# Side-Chain Requirements at a Minibinder Interface with YceD

The surface covered by the binder combines hydrophobic side chains, acidic groups and exposed loop backbone. It belongs to the large ribosomal RNA subunit accumulation protein YceD from Chromatiales, which the 85-residue minibinder meets with its second and third helices. All structures and binding outcomes here are computed predictions, untested by experiment.

Target sequence: MLEPKAFAARGLRVCVETPLREWARLAAVDEAGDVSAQRVRVDVRFQPDANGAPLLEGEIGFRLGCLCQRCLEPLALDLVARPKLFFGAGNELGPSAAAAGFEHCEPEPGVTLRQLLEDEALLSIPVFPVHERSEDCGTLADELAALEPADGGQKSSSPFAVLAELKRKN

Starting binder: SKKLKKERKEFFDNIRKRLEKILKAVEEIKEEEDEKKKKKKKLKLILKVQKKRKEVEAVPIPRAEKKYLPNLFILFAEIMKKILQ

Predicted complex (target, then binder):
Amino acid sequence: MLEPKAFAARGLRVCVETPLREWARLAAVDEAGDVSAQRVRVDVRFQPDANGAPLLEGEIGFRLGCLCQRCLEPLALDLVARPKLFFGAGNELGPSAAAAGFEHCEPEPGVTLRQLLEDEALLSIPVFPVHERSEDCGTLADELAALEPADGGQKSSSPFAVLAELKRKN
Amino acid sequence: SKKLKKERKEFFDNIRKRLEKILKAVEEIKEEEDEKKKKKKKLKLILKVQKKRKEVEAVPIPRAEKKYLPNLFILFAEIMKKILQ
Repeated sequence: MLEPKAFAARGLRVCVETPLREWARLAAVDEAGDVSAQRVRVDVRFQPDANGAPLLEGEIGFRLGCLCQRCLEPLALDLVARPKLFFGAGNELGPSAAAAGFEHCEPEPGVTLRQLLEDEALLSIPVFPVHERSEDCGTLADELAALEPADGGQKSSSPFAVLAELKRKN
Repeated sequence: SKKLKKERKEFFDNIRKRLEKILKAVEEIKEEEDEKKKKKKKLKLILKVQKKRKEVEAVPIPRAEKKYLPNLFILFAEIMKKILQ
């Protein structure tokens, strides 16, 4: 159960590392399908502000496999969500907390801490992921070479090898 | 504004509906036996999803309305995983 006021009053800190598969919605976003070895690192804490209103901040680190939207080749993302949430009344978020990056959060009744943290992690994912540098993207010649099957026509089981074959005609 | 908030909701509802149609089309590709035709259909659907990603990225979303994004990310990944399998 998420109880921000009580958690902030006792200064609750959650510092854990758990397998990605235990984060159902976050694992569902991984496109590589190799979630068993991946881990989610959480280090967040609740604190009261000067008026006793609850704050949460910290980091959620994780790695996802996906497809670069520029070149359609595999891309591994190392992501860090850095939530800064204020759970007091919306009109009580002060200018200094807002300048520090805190945003008002009104969680739905019954939301768990895990669900809240999973939402923050999901929001860190880029909508249009691309390799950071364009030279990290493959080239047409490399794409054509990747489309040729090995001797005997045996297909690769890699999901991203199938995409290399699909890009042959642009 | 109240009008702009309603338009964003309708936009994201439409994106979701389009992605759900694409997901159904992905399931139908698995019944295609011609590998060349299957590859062509898969690429066409990948590009359709990419267009929807671009449309979502272009919309400025206030923090309070970012609740639409997690479910779209799950749909993007579900479609891609099924295309690649």

Each variant carries replacements in the template, the best binder so far.

## Helix 2 and the rim of helix 3

The first variant changes lysine 54 to leucine and alanine 77 to leucine, where the original residues touch target Phe128 and Val29, respectively. The pair is predicted to strongly disfavor complex formation. No reliable pose emerges, so contacts cannot explain the loss.

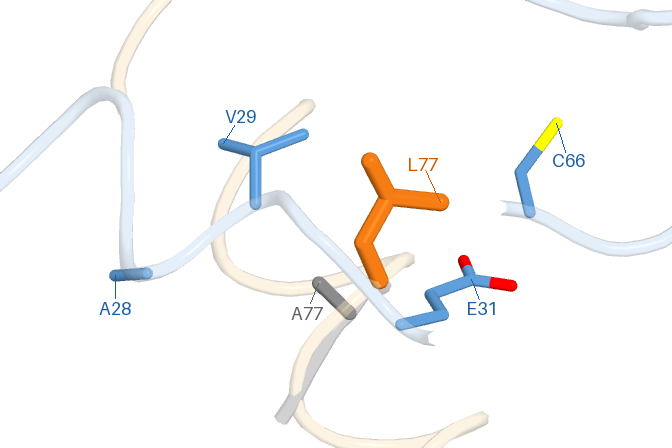
Alanine 77 to leucine, overlaid on the template pose near target Ala28, Val29 and Glu31, with the old side chain gray, the new orange and target residues blue. The close-ups each come from a single predicted structure, whose polar contacts are dashed; a bond that most other predictions lack is treated as absent in the text.

Glutamine 50 to methionine comes with isoleucine 74 to alanine. The glutamine hydrogen-bonds to the backbone of target Gln69 and touches Phe128, while the isoleucine meets target Arg25. The modelled binder holds much less tightly. In a shifted pose, Met50 meets target Leu72 and Ala74 meets target Val29. Methionine cannot reproduce the glutamine's hydrogen bond, which may contribute.

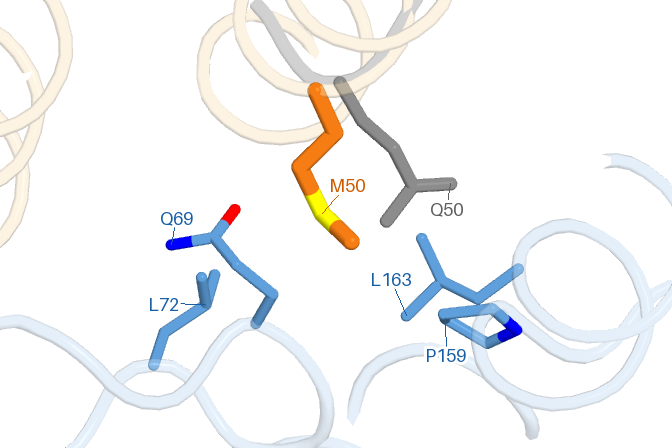
Glutamine 50 to methionine near target Gln69 and Leu72, with the template overlaid on the new pose.

Glutamine 50 to leucine alters the same contact site, alongside leucine 84 to lysine, where the old side chain lies against target Pro159 and Leu163. These replacements are expected to leave a far weaker binder. Leu50 touches target Gln69 and Leu72, and Lys84 only grazes target Glu31 and Leu67. The missing backbone hydrogen bond is again a plausible cost.

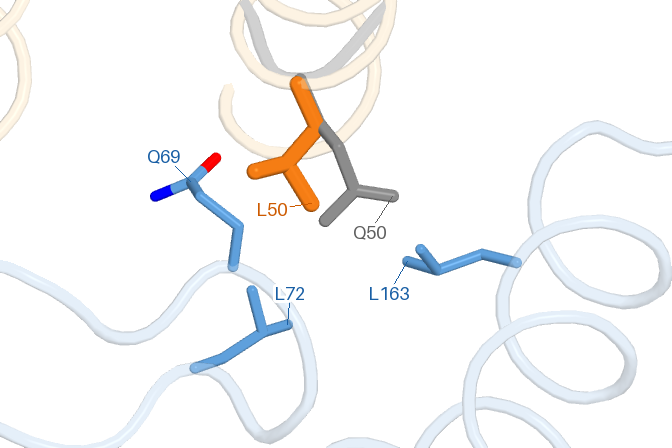
Glutamine 50 to leucine near target Gln69, Leu72 and Leu163, with the template overlaid on the new pose.

Isoleucine 46 to methionine and glutamate 57 to proline replace one residue resting on target Leu72 and another on target Val127 and Phe128. The computed complex appears far less stable and has no dependable pose. Proline may disrupt helix 2, though its effect is not isolated.

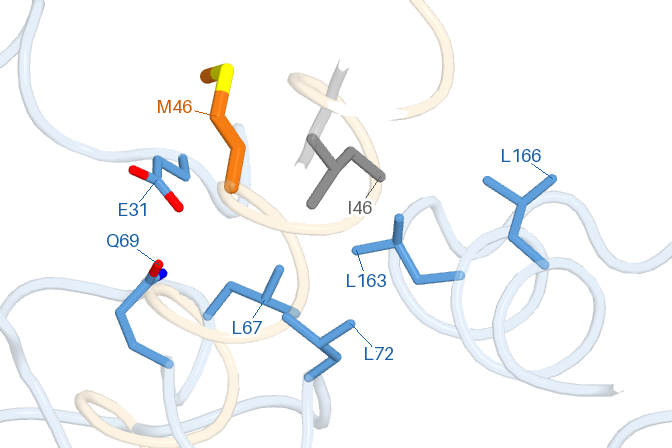
Isoleucine 46 to methionine, overlaid on the template pose near target Leu67, Gln69 and Leu72.

Methionine 80 to asparagine accompanies leucine 84 to methionine. Met80 lies against target Glu31 and Leu67, and Leu84 against target Pro159 and Leu163. The pair is predicted to favor complex formation, and this variant becomes the template. Asn80 keeps both neighbors and hydrogen-bonds to target Glu31, while Met84 meets target Leu67. Binder Arg53 loses its salt bridge to that glutamate. A smaller polar residue at position 80 may suit this partly charged patch, but neither replacement can be credited alone.

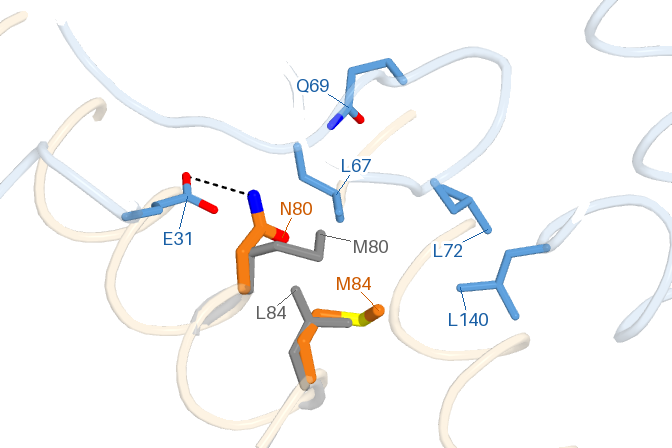
Methionine 80 to asparagine and leucine 84 to methionine near target Glu31 and Leu67, with the earlier binder overlaid on the new pose.

## The target segment from Leu122 to Pro129

Lysine 36 to histidine is paired with arginine 53 to tyrosine. Lys36 has no lasting target contact, whereas Arg53 touches target Gln69 and Phe128 and hydrogen-bonds to the Val127 backbone. Predicted binding is much looser. Tyr53 contacts target Gln69, Phe128 and Pro129 without that bond, suggesting that an aromatic ring substitutes poorly for a flexible, positively charged chain.

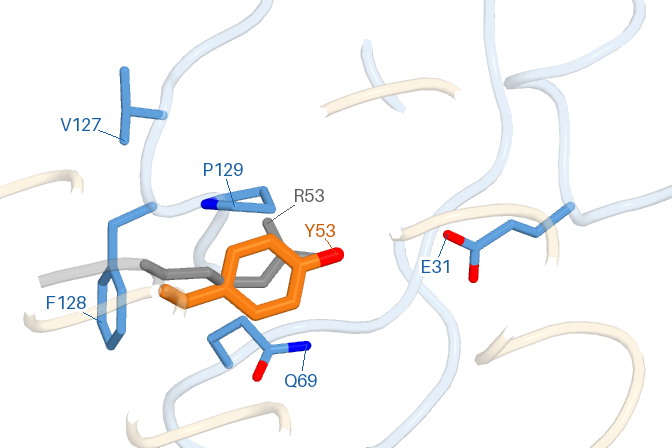
Arginine 53 to tyrosine near target Gln69, Val127, Phe128 and Pro129.

The next variant changes lysine 40 to serine and phenylalanine 73 to tryptophan. Only the phenylalanine steadily engages the target, at Leu122, Ile125 and Val127. A weaker binder is expected. Trp73 hydrogen-bonds to the backbone of target Leu122 and Ile125, and contacts with target Phe160 appear elsewhere, but binder Ile74 and Asn80 lose some packing. The larger ring may unsettle helix 3.

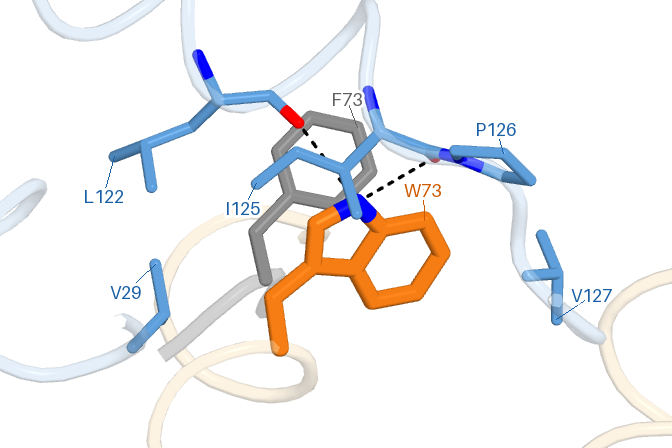
Phenylalanine 73 to tryptophan near target Leu122, Ile125 and Val127.

Arginine 53 to leucine replaces the hydrogen-bond donor to target Val127, while lysine 66 to isoleucine replaces a neighbor of target Leu123. The modelled complex appears far less stable. Ile66 retains its contact and Leu53 touches target Gln69, Val127 and Phe128, but the pose shifts and binder Val56 and Phe73 lose some packing. Removing positive charges near an acidic surface may be responsible.

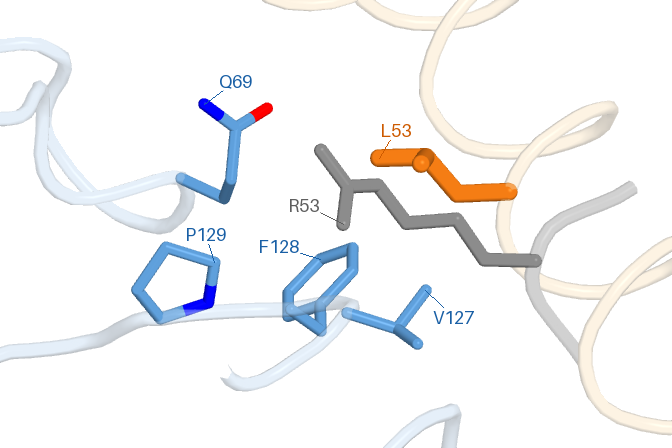
Arginine 53 to leucine near target Gln69, Val127 and Phe128.

Glutamine 50 to glutamate and phenylalanine 73 to tryptophan revisit the bond to target Gln69 and the packing around target Ile125. Together they are predicted to strongly disfavor association. Trp73 keeps its neighbors and bonds to the backbone of target Leu122, while Glu50 retains only target Phe128. Charged glutamate cannot donate a hydrogen bond, which may explain why this variant fares worse than the earlier tryptophan variant.

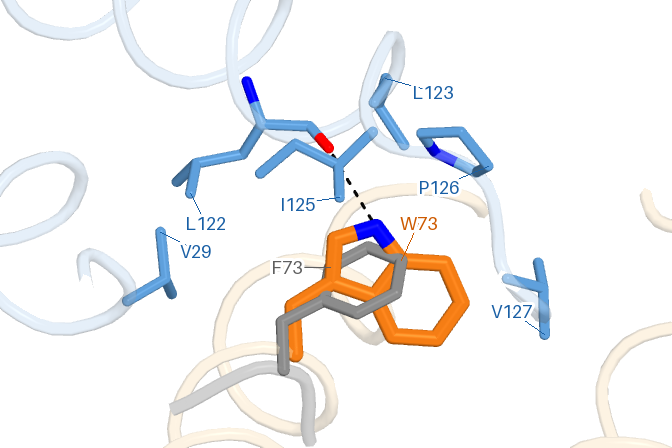
Phenylalanine 73 to tryptophan among target Val29, Leu122, Ile125 and Val127.

Lysine 36 to leucine, at a site without steady contact, accompanies leucine 69 to phenylalanine, where the leucine touches target Leu123. The binder is computed to hold far less tightly. Crowding by the ring is conceivable, but no trustworthy pose is available to show it.

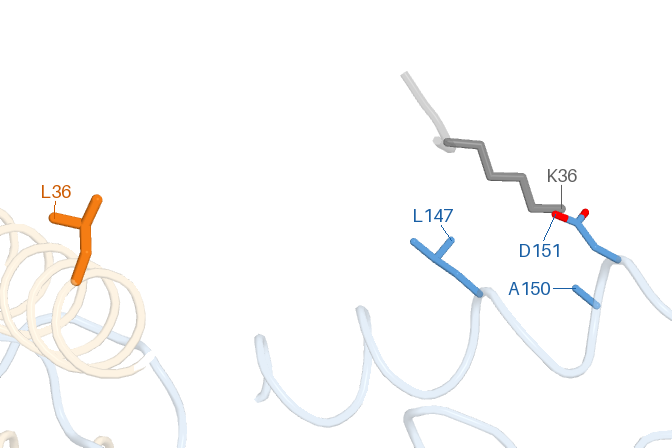
Lysine 36 to leucine, overlaid on the template pose near target Leu147, Ala150 and Asp151.

Lysine 54 to glutamate and leucine 69 to proline replace residues touching target Phe128 and Leu123, respectively. The expected result is a weaker binder. Glu54 preserves its contact, whereas Pro69 scarcely reaches its partner. Reduced packing, helix strain or the charge reversal could each contribute.

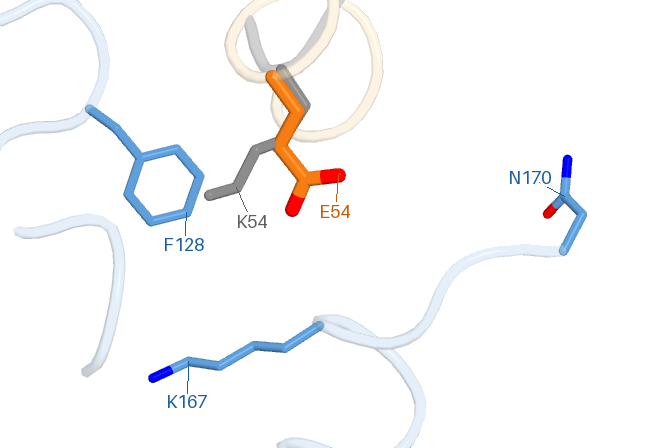
Lysine 54 to glutamate near target Phe128, Lys167 and Asn170.

## The face of helix 3 and its helix 2 neighbors

Proline 70 to isoleucine comes with methionine 84 to lysine. In the template, the proline touches target Leu122 and the methionine target Leu67. The predicted complex appears more stable, and both replacements are carried forward. The pose shifts, with Ile70 spanning target Asp119, Leu122 and Leu123 and binder Phe73 gaining target Pro126, although some other helix 3 contacts lapse. Lys84 merely brushes target Glu31. Broader packing and a more regular helix at position 70 are plausible causes, but that replacement is not tested alone.

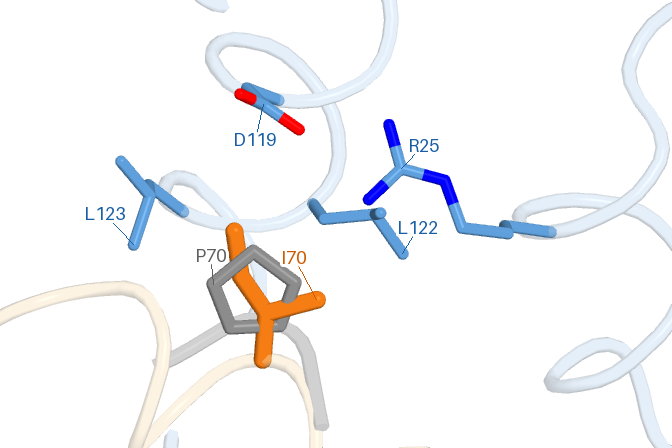
Proline 70 to isoleucine near target Asp119, Leu122 and Leu123.

Leucine 4 to methionine alters a residue without steady contact, and lysine 67 to arginine one that just reaches target Glu108. Predicted complex formation is essentially unaffected, and the template stays. Neither new residue engages the target consistently, which probably explains the tolerance.

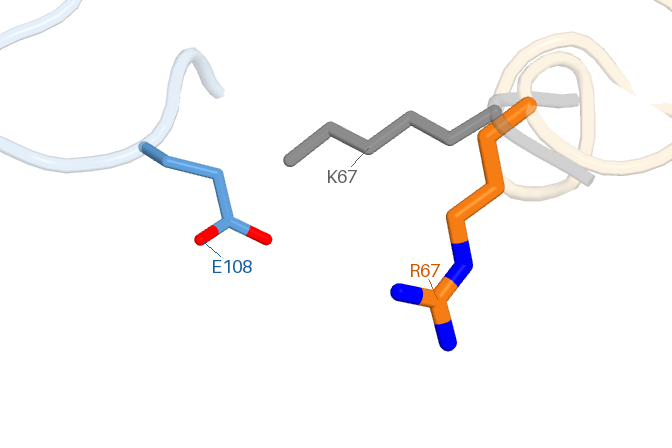
Lysine 67 to arginine near target Glu108.

Lysine 36 to glutamate, again outside the steady contacts, joins asparagine 80 to threonine, which replaces the hydrogen-bond partner of target Glu31. The modelled binder holds about as tightly, leaving the template unchanged. Thr80 rests against target Glu31 and Leu67 without the bond, while binder Lys66 gains salt bridges to target Asp119 and Glu120. The bond may be dispensable, or these bridges may compensate.

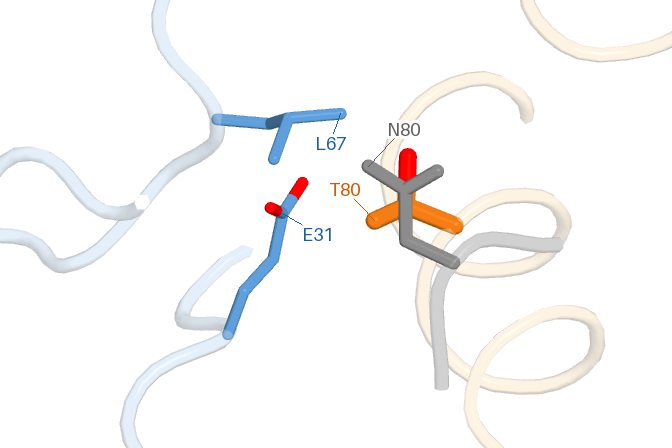
Asparagine 80 to threonine near target Glu31 and Leu67.

Leucine 47 to serine accompanies arginine 53 to lysine. The leucine has no regular target partner, and the arginine touches target Gln69 and bonds to the Val127 backbone. A roughly equal binder is expected, and the template is retained. Lys53 touches both target residues without the bond, while binder Gln50 gains a hydrogen bond to target Gln69. Given the tyrosine and leucine results, a flexible positive side chain may matter more than arginine's particular bond.

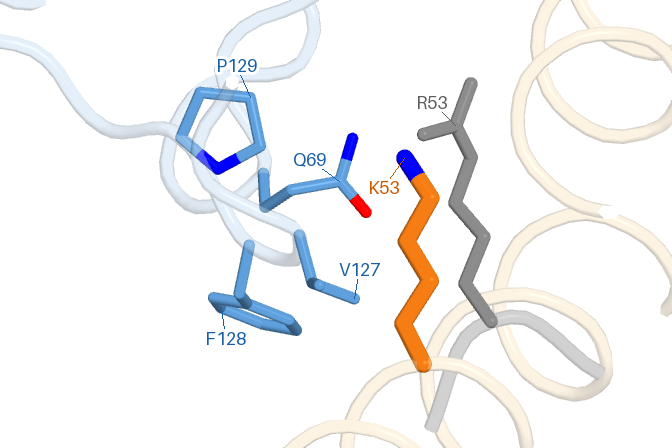
Arginine 53 to lysine near target Gln69, Val127 and Phe128.

Isoleucine 46 to tryptophan and isoleucine 70 to phenylalanine enlarge one residue facing target Leu72 and another facing target Asp119, Leu122 and Leu123. The computed complex appears less stable than the template. Trp46 adds target Leu67 and Gln69, and Phe70 keeps the same neighbors, but binder Phe73 loses target Pro126. The extra bulk may impair the fit nearby.

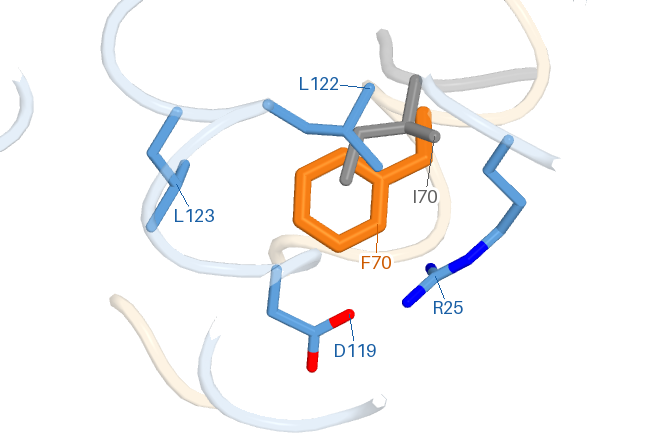
Isoleucine 70 to phenylalanine near target Asp119, Leu122 and Leu123.

## The interface as a whole

The best design differs from the start by proline 70 to isoleucine, methionine 80 to asparagine and leucine 84 to lysine. It is predicted to bind better than the starting binder, with a confidently modelled interface.

Final binder: SKKLKKERKEFFDNIRKRLEKILKAVEEIKEEEDEKKKKKKKLKLILKVQKKRKEVEAVPIPRAEKKYLINLFILFAEINKKIKQ

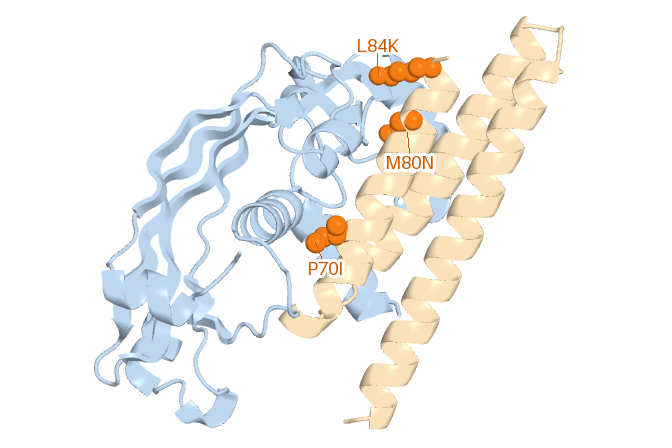
The final complex, with the target pale blue, the binder pale orange and side chains that differ from the start as orange spheres.

On helix 3, the predictions favor hydrophobic Ile70 and Phe73 against the target stretch from Leu122 to Val127, and a small polar residue, asparagine or threonine, at position 80 beside target Glu31. Around them, binder Ala77 meets target Val29, binder Arg63 pairs with target Glu103 and Glu120, and binder Lys81 bonds to the backbone of target Ala28 and Asp30. On helix 2, they favor Gln50 for bonding to the target Gln69 backbone, arginine or lysine at position 53, and Ile46 against target Leu72.

Because replacements come in pairs, individual preferences remain inferences. Within that limit, the predictions argue against larger aromatic side chains at binder positions 46, 69, 70 and 73, proline within the contacting helices, and the loss of either the amide at position 50 or the positive charge at position 53.